Mutating a nanobody against an archaeal DUF192 protein

The target is a DUF192 domain-containing protein from Archaea, possibly one domain of a longer chain: MIQNKTKNKILTDESKLLSNPWEQSKGLMFSKKKGDYGLIFDFGKERQVSLHMFFVFYSIDVLFLDSNKKVVDMKQGFKPFTTYTAKKRVKYVLELPNKVISLTNTSLGDLISIK

The binder is a nanobody (VHH), which starts as: QVQLQESGGGLVQAGGSLTLSCAVSGLTFSLYNTGWFRQAPGKEREFVAAINSSGDITYYTDSVKGRFTISRDNAKNTVFLQMNSLKPEDTAVYYCAAERPRKYGAGLADQPNIYWGQGTQVTVSS

In silico complex, binder last:
């Protein structure tokens, strides 16, 4: 479960933690699993992060968190076949279903809980 | 052993047409999304067109919509790019690409898990 503690809203009920470079490079390989599912990238330390949407045919929402799990950047409606570079160094990236940021009123500075 | 081999490039006058082909081996082609990227001199590689593994979803960059058509033949392990109404700004090396479908979204841009071809040159003269 991924939760916005500041807004007291659930972002996703189900999530997968990706904590090593192999998992982070693969994502969820060959998954037929559909529905609302959060991916959590944990880089172990704050770093610059760039993402790509190559071969993703739908939009997603993305939260970028510092080491305190505070939202320091976000990308709403991250479109297919584009890239995005986080504006801040981050320890966590949360990939969420499209529109979750707007539906939960998630904002910069909000505190996120990952369980 | 994964190989993506482009063909069909060449020199063509503006307004002309070309068909690019990409033969794919060393993987189970029907499980892979495929597409075309291009790189003009002095520019970064950019997306052109993509088609999902089953062939029922396509996506195009805006500058090629209505002029380019991507297709695939899973029986022949081949992806095609039909390029019509070519313009000088379409001049580039065209790369075939393949990647396994991911459940969710973005990958890390500094660690992409994409197979690339060697490229084929397309030159559109005015």
């Amino acid at each position: 479960m991924i939760q916005n503690k500041t807004k007291n809203k659930i972002l996703t009920d189900e999530s997968k933690l990706l904590s090593n470079p192999w998992e982070q490079s693969k994502g969820l390989m060959f998954s037929k699993k559909k529905g609302d599912y959060g991916l959590i990238f944990d880089f172990g330390k704050e770093r610059q992060v760039s993402l790509h949407m190559f071969f993703v045919f739908y939009s997603i929402d993305v939260l970028f968190l510092d080491s305190n799990k505070k939202v320091v950047d976000m990308k709403q409606g991250f479109k297919p076949f584009t890239t995005y570079t986080a504006k801040k160094r981050v320890k966590y990236v949360l990939e969420l279903p499209n529109k979750v940021i707007s539906l939960t009123n998630t904002s910069l500075g909000d505190l996120i809980s990952i369980k | 052993q994964v190989q993506l081999q482009e063909s069909g490039g060449g020199l063509v006058q503006a307004g002309g047409s070309l068909t690019l082909s990409c033969a794919v081996s060393g993987l189970t082609f029907s499980l892979y999304n495929t597409g075309w990227f291009r790189q003009a001199p002095g520019k970064e590689r950019e997306f052109v067109a993509a088609i999902n593994s089953s062939g029922d979803i396509t996506y195009y960059t805006d500058s090629v919509k209505g002029r380019f058509t991507i297709s695939r033949d899973n029986a022949k392990n081949t992806v095609f790019l039909q390029m019509n109404s070519l313009k000088p700004e379409d001049t580039a090396v065209y790369y075939c690409a393949a990647e396994r479908p991911r459940k969710y979204g973005a990958g890390l841009a500094d660690q992409p898990n994409i197979y690339w071809g060697q490229g084929t040159q397309v030159t559109v003269s005015s």

Residues are numbered sequentially along each chain, without an antibody numbering scheme. All structures and binding outcomes here come from a model, and none has been measured.

The site includes a target loop carrying the aromatic residues F54, F55 and F57, with P80 and F81 nearby. The nanobody covers this patch with its framework and all three binding loops, CDR1, CDR2 and CDR3. The long CDR3 also runs along the target strand containing S50, L51 and H52, and reaches the target's R47 and E95.

The first mutant combines L31H and N33L in CDR1 with G107S in CDR3. Binder L31 grazes target F30, N33 rests against target F55 and F57, and G107 makes a backbone-to-backbone hydrogen bond with target H52. The combination is predicted to be severely damaging, and the model finds no convincing pose for it. Glycine allows close approaches and backbone angles that serine may not, so G107S could disturb the pairing with the strand. Leucine might also fit poorly at 33, and the two explanations cannot be separated.

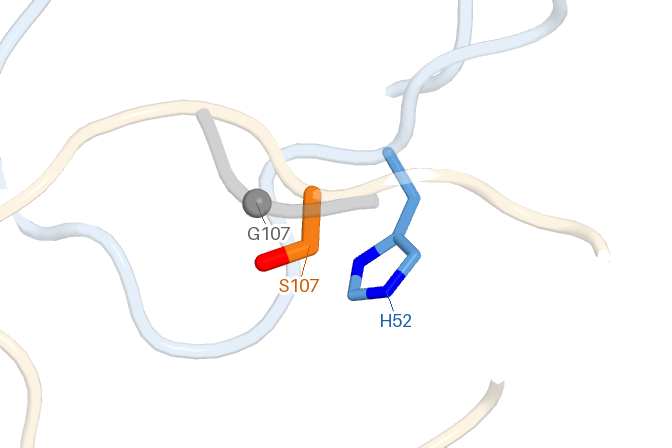
G107S beside target H52, with the old residue in gray, the new one in orange and the target in blue, as in all the close-ups. Here and below, any dashes link polar atoms that lie close in one sampled model; a bond that most other predictions lack is treated as absent in the text.

Returning to the starting design, we have L31R, P101A and R102N. Besides L31's faint contact with target F30, P101 brushes target L28 and M29, and R102 hydrogen-bonds to the backbone of target F54. This mutant is predicted to bind more tightly and becomes the best design so far. R31 and A101 make no lasting target contact, and N102 only skims L28 and M29. Nearby, binder Y104 trades target Y37 for M29, while K103 loses target S31 and Y58. The new side chains do little directly, so the gain may come from CDR3 settling differently once the rigid proline and long arginine are gone.

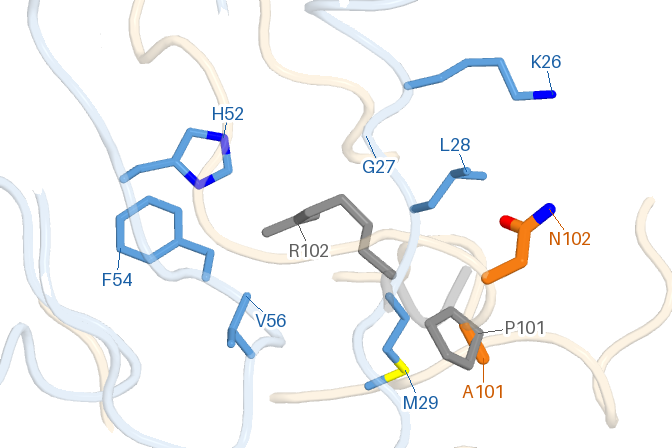
R102N and P101A near target L28, M29 and F54.

N33L appears again, now paired with A106P. Binder N33 lies on target F55 and F57, while A106 sits against target L51 and M53 and hydrogen-bonds through its backbone to target E95. The pair is predicted to bind far worse, with no reliable docked structure. Proline lacks a backbone amide hydrogen, so it could not donate a bond to E95. That is a plausible cause, but N33L has now been in both poorly docked mutants and remains a suspect too.

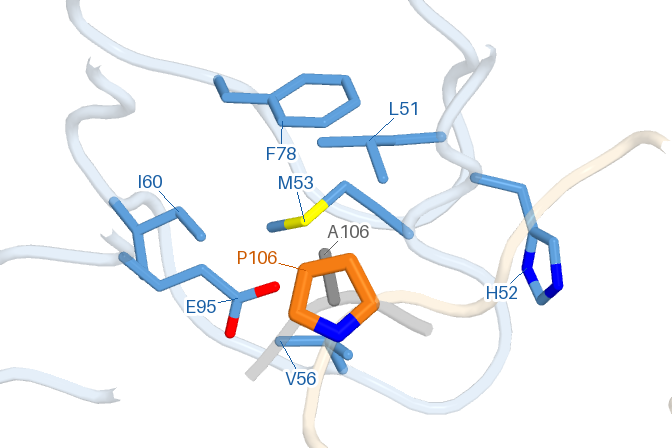
A106P among target L51, M53, F78 and E95.

Next come I51K in CDR2 and Y104R in CDR3. Binder I51 has only a glancing contact with target F57. Y104 lies against target L28, M29 and L39, and shares a backbone hydrogen bond with L28. Together the mutations are predicted to be advantageous, and both join the best design so far. K51 stays as marginal as the isoleucine was. R104 lies on target G27, hydrogen-bonds to the backbone of target F54 and uses its own backbone to bond with target Y58, while binder L108 picks up target F41. Arginine's long reach and hydrogen-bond donors suit an exposed backbone carbonyl, which makes it the likelier contributor, although it is not tested alone.

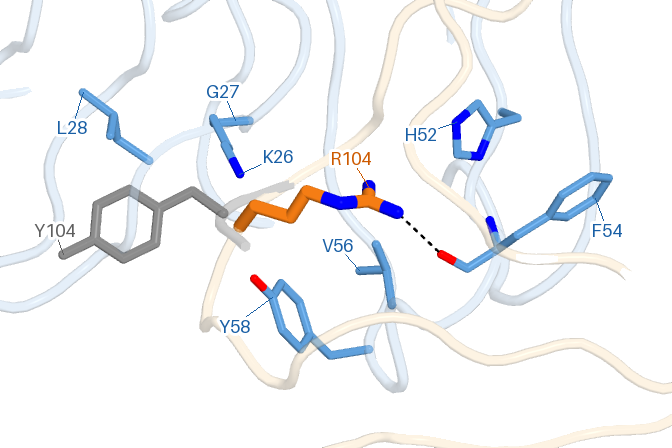
Y104R near target G27, L28, F54 and Y58.

N102E puts a negative charge on a binder residue that, in the current model, just brushes target K26 and M29. The change is predicted to be tolerated, with no real gain, so the asparagine stays. E102 leans on target L28 and binder G105 forms a backbone hydrogen bond with target G27, while L108 lets go of target F41. This part of CDR3 seems able to exchange one set of contacts for another at little cost.

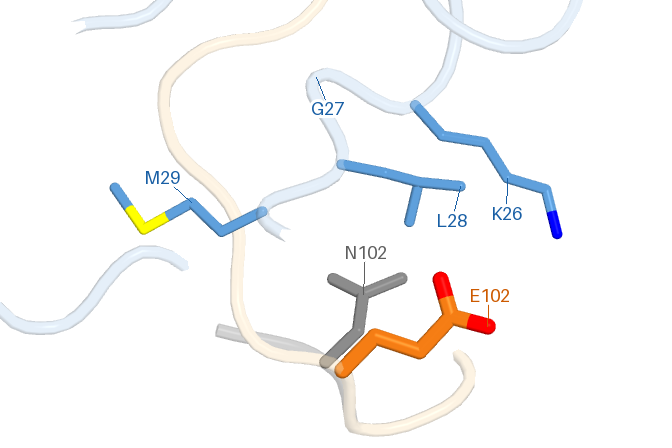
N102E beside target K26, G27, L28 and M29.

Another mutant reverses an earlier mutation with K51I and adds A109S and Q111K. Binder K51 grazes target F57, A109 touches target S50 and pairs with its backbone, and Q111 skims the target helix at P21, Q24 and S25. Predicted binding is about the same, and none of the three is kept. S109 retains the pairing and adds hydrogen bonds to the backbone of target S50, L51 and H52. I51 and K111 remain peripheral, and L108 again loses F41. The new bonds may simply replace bonds to water. The neutral result also hints that lysine at 51 matters little.

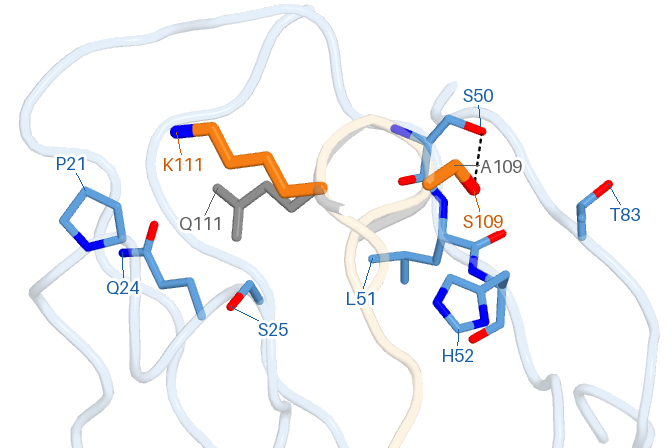
A109S near target S50, L51 and H52, and Q111K near target P21, Q24 and S25.

A106N is a single mutation. The binder's alanine nestles against target L51, M53 and F78, with its backbone bonded to target E95. Asparagine here is predicted to be highly damaging, and the model can no longer place the nanobody with confidence. This time the loss belongs to one position. A methyl group appears to suit this small hydrophobic pocket, whereas a larger, polar amide would crowd it and be buried without good partners.

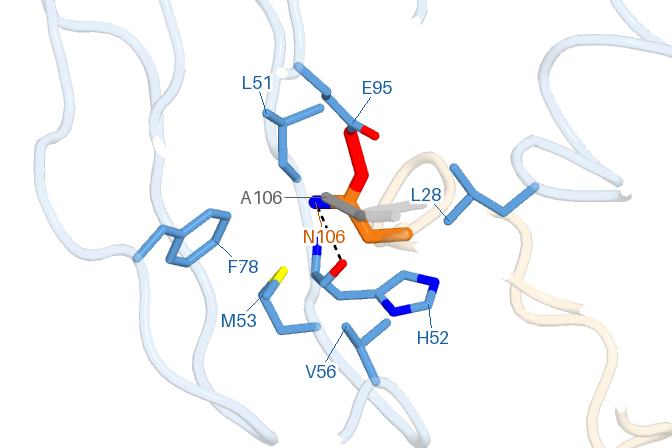
A106N at the pocket formed by target L51, M53 and F78, near E95.

In CDR1, T34V replaces a hydroxyl with a methyl on a residue that hardly reaches target F55. It is predicted to be tolerated, and the best design so far is unchanged. Valine makes the same faint contact, as one might expect of a similarly shaped side chain with little part in the interface.

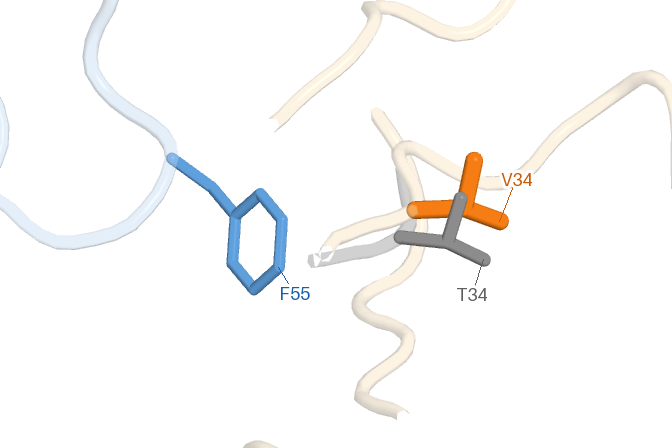
T34V near target F55.

I57L changes the branching of a CDR2 side chain that rests on the target's F57. The mutant is predicted to bind about as well, so the isoleucine remains. Leucine covers the same ring, although binder I114 loses its contact with target F55. Either hydrophobic shape seems adequate at 57.

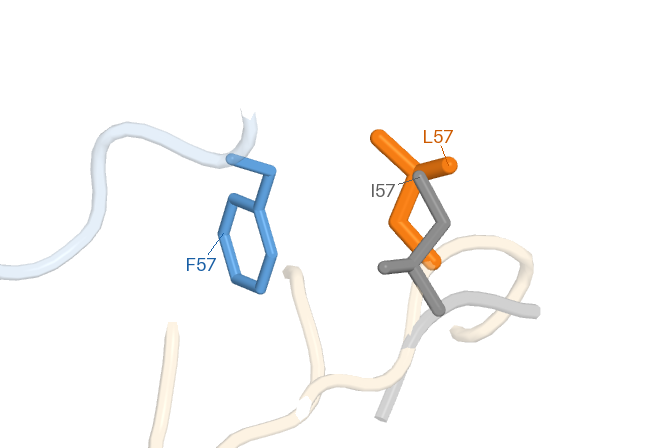
Binder I57L against target F57.

A106S and D110N are tried together. Binder A106 occupies the pocket of target L51, M53 and F78, and D110 forms a salt bridge with target R47. This mutant is predicted to bind much more weakly. S106 keeps M53 and the backbone bond to target E95, and even adds a side-chain bond to E95, but it loses L51 and F78. Neutral N110 scarcely reaches R47. Elsewhere, binder R104 exchanges its bond to target F54 for a backbone bond with L28, Y59 slips off target F57, and L108 leaves F41. A polar group in the pocket and a broken salt bridge could each contribute, and the added hydrogen bonds evidently do not compensate.

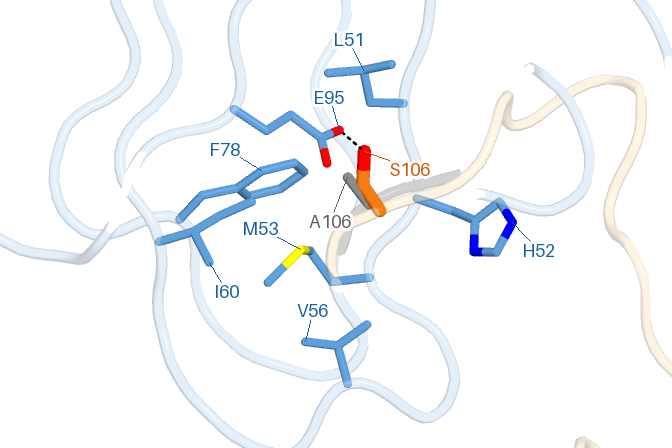
A106S among target L51, M53, F78 and E95.

The next mutant carries N33F, T34Y and R104T. Binder N33 contacts target F55 and F57, T34 grazes F55, and R104 touches target G27 and bonds to F54 and Y58. The model predicts far worse binding. F33 meets the same target rings as asparagine did, and Y34 remains marginal. T104 touches target M29 and bonds to its backbone, but the arginine's contacts are gone, as is L108's with F41. Threonine is probably too short to stand in for arginine. The bulky CDR1 residues may also strain the nanobody, though their contacts do not show it.

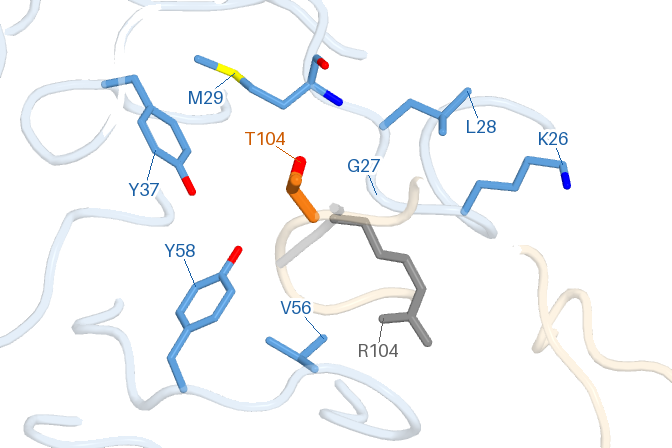
R104T near target G27, M29 and Y58.

A98S, R104Y and Q111W follow, all in CDR3. Binder A98 is only just within reach of target F55, R104 has its contacts with G27, F54 and Y58, and Q111 skims the target helix. The set is predicted to be damaging. S98 stays peripheral and W111 settles on target P21. Y104 lies against target K34, Y37, L39 and Y58 and bonds to the backbone of G35, while binder G105 takes over the backbone bond to Y58. The extra packing does not rescue the mutant. Losing the arginine's bond to F54 is a reasonable explanation, consistent with the earlier changes at 104, but the other two mutations may share the cost.

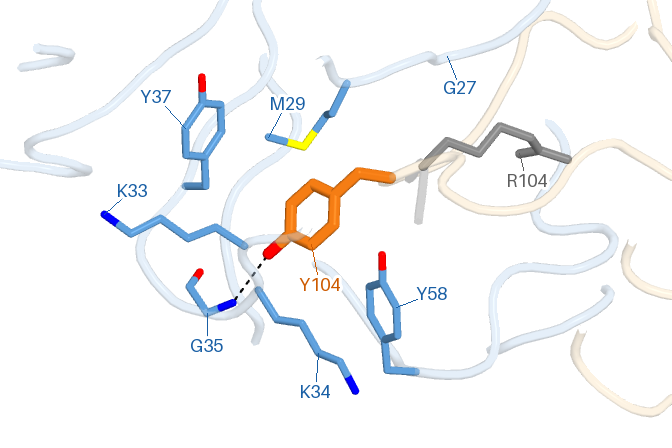
R104Y near target K34, G35, Y37 and Y58.

I114V removes one carbon from a binder side chain that lies across target F54 and F55. The mutant is predicted to bind worse. Valine still touches F55 but no longer reaches F54, which suggests that isoleucine's extra length is needed to cover both rings.

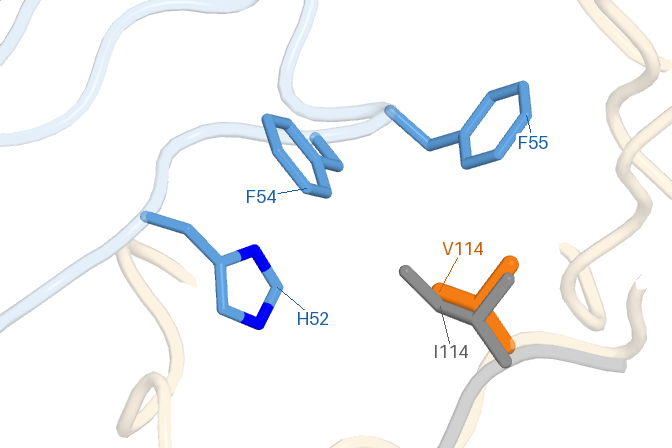
I114V beside target F54 and F55.

K103Y places an aromatic ring on a binder residue that lightly brushes target L28, F30 and Y58. Predicted binding is essentially unchanged, and the lysine is retained. The tyrosine does settle against F30, but this contact is at the rim of the site and may be too exposed to add much.

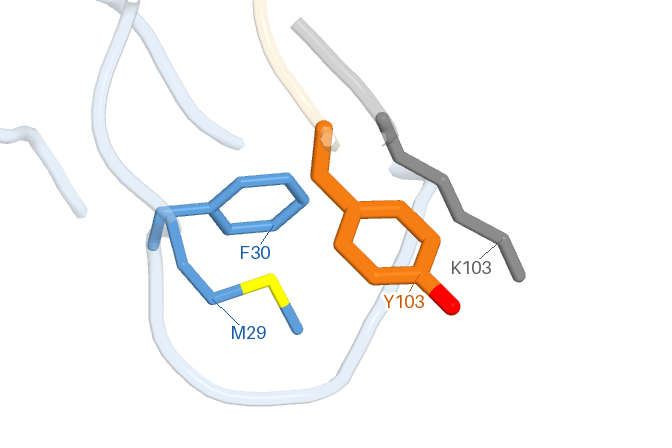
K103Y near target M29 and F30.

A109L enlarges the binder residue that touches target S50 and pairs with its backbone. It is predicted to bind more tightly and becomes the best design so far. Leucine preserves the backbone bond and extends the packing from S50 to target L51, H52 and T83. There appears to be spare room over this strand, and filling it with a hydrophobic side chain achieves what the serine-containing mutant's extra hydrogen bonds did not.

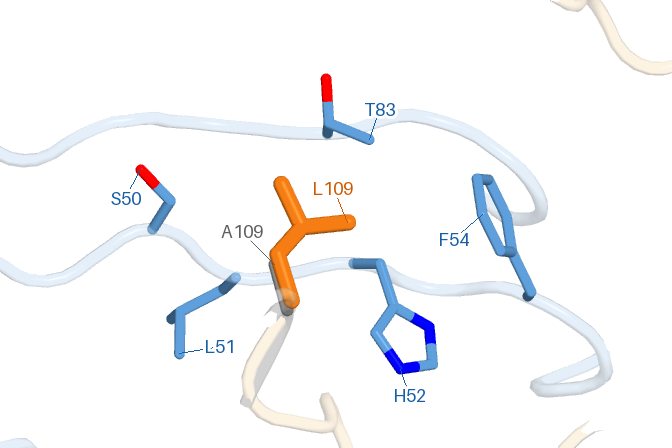
A109L against target S50, L51, H52 and T83.

That mutant is the best design overall. It carries L31R, I51K, P101A, R102N, Y104R and A109L, has a confidently modelled interface, and is predicted to bind far better than the starting nanobody.

Its sequence is: QVQLQESGGGLVQAGGSLTLSCAVSGLTFSRYNTGWFRQAPGKEREFVAAKNSSGDITYYTDSVKGRFTISRDNAKNTVFLQMNSLKPEDTAVYYCAAERANKRGAGLLDQPNIYWGQGTQVTVSS

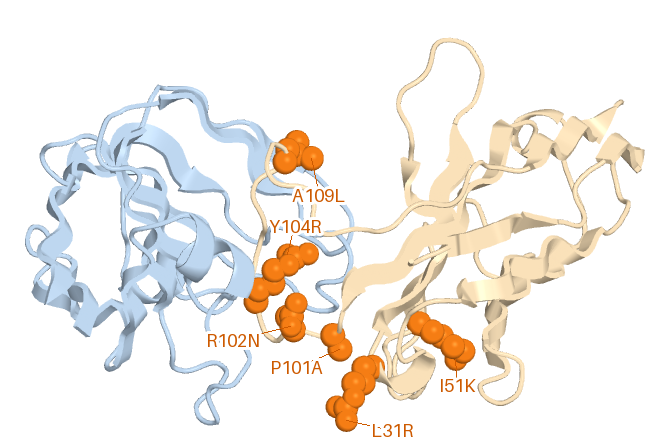
The final complex, with the target in pale blue, the binder in pale orange and the side chains that differ from the start as orange spheres.

For this target, the predictions favor a binder that covers the aromatic patch and lays CDR3 along the neighboring strand. Binder N33, F37, F47, A50, N52, I57, Y59, A97, E99 and I114 cover target F54, F55, F57, P80 and F81, though most of them were never varied. Position 57 accepts isoleucine or leucine, while 114 prefers isoleucine's reach. Along the strand, the clearest preferences are a small, nonpolar alanine at 106 for the pocket of target L51, M53 and F78, and a larger hydrophobic leucine at 109, with backbone bonds running from binder 106, 107 and 109 to target E95, H52 and S50.

With less certainty, because they changed only alongside other residues, the predictions also favor asparagine at 33, glycine at 107, aspartate at 110 opposite target R47, and arginine at 104 reaching the backbone of target F54. Positions 102 and 103 look more forgiving. The changes to avoid are those that crowd the pocket at 106 or make it polar, shorten 114, or risk the backbone pairing and the salt bridge.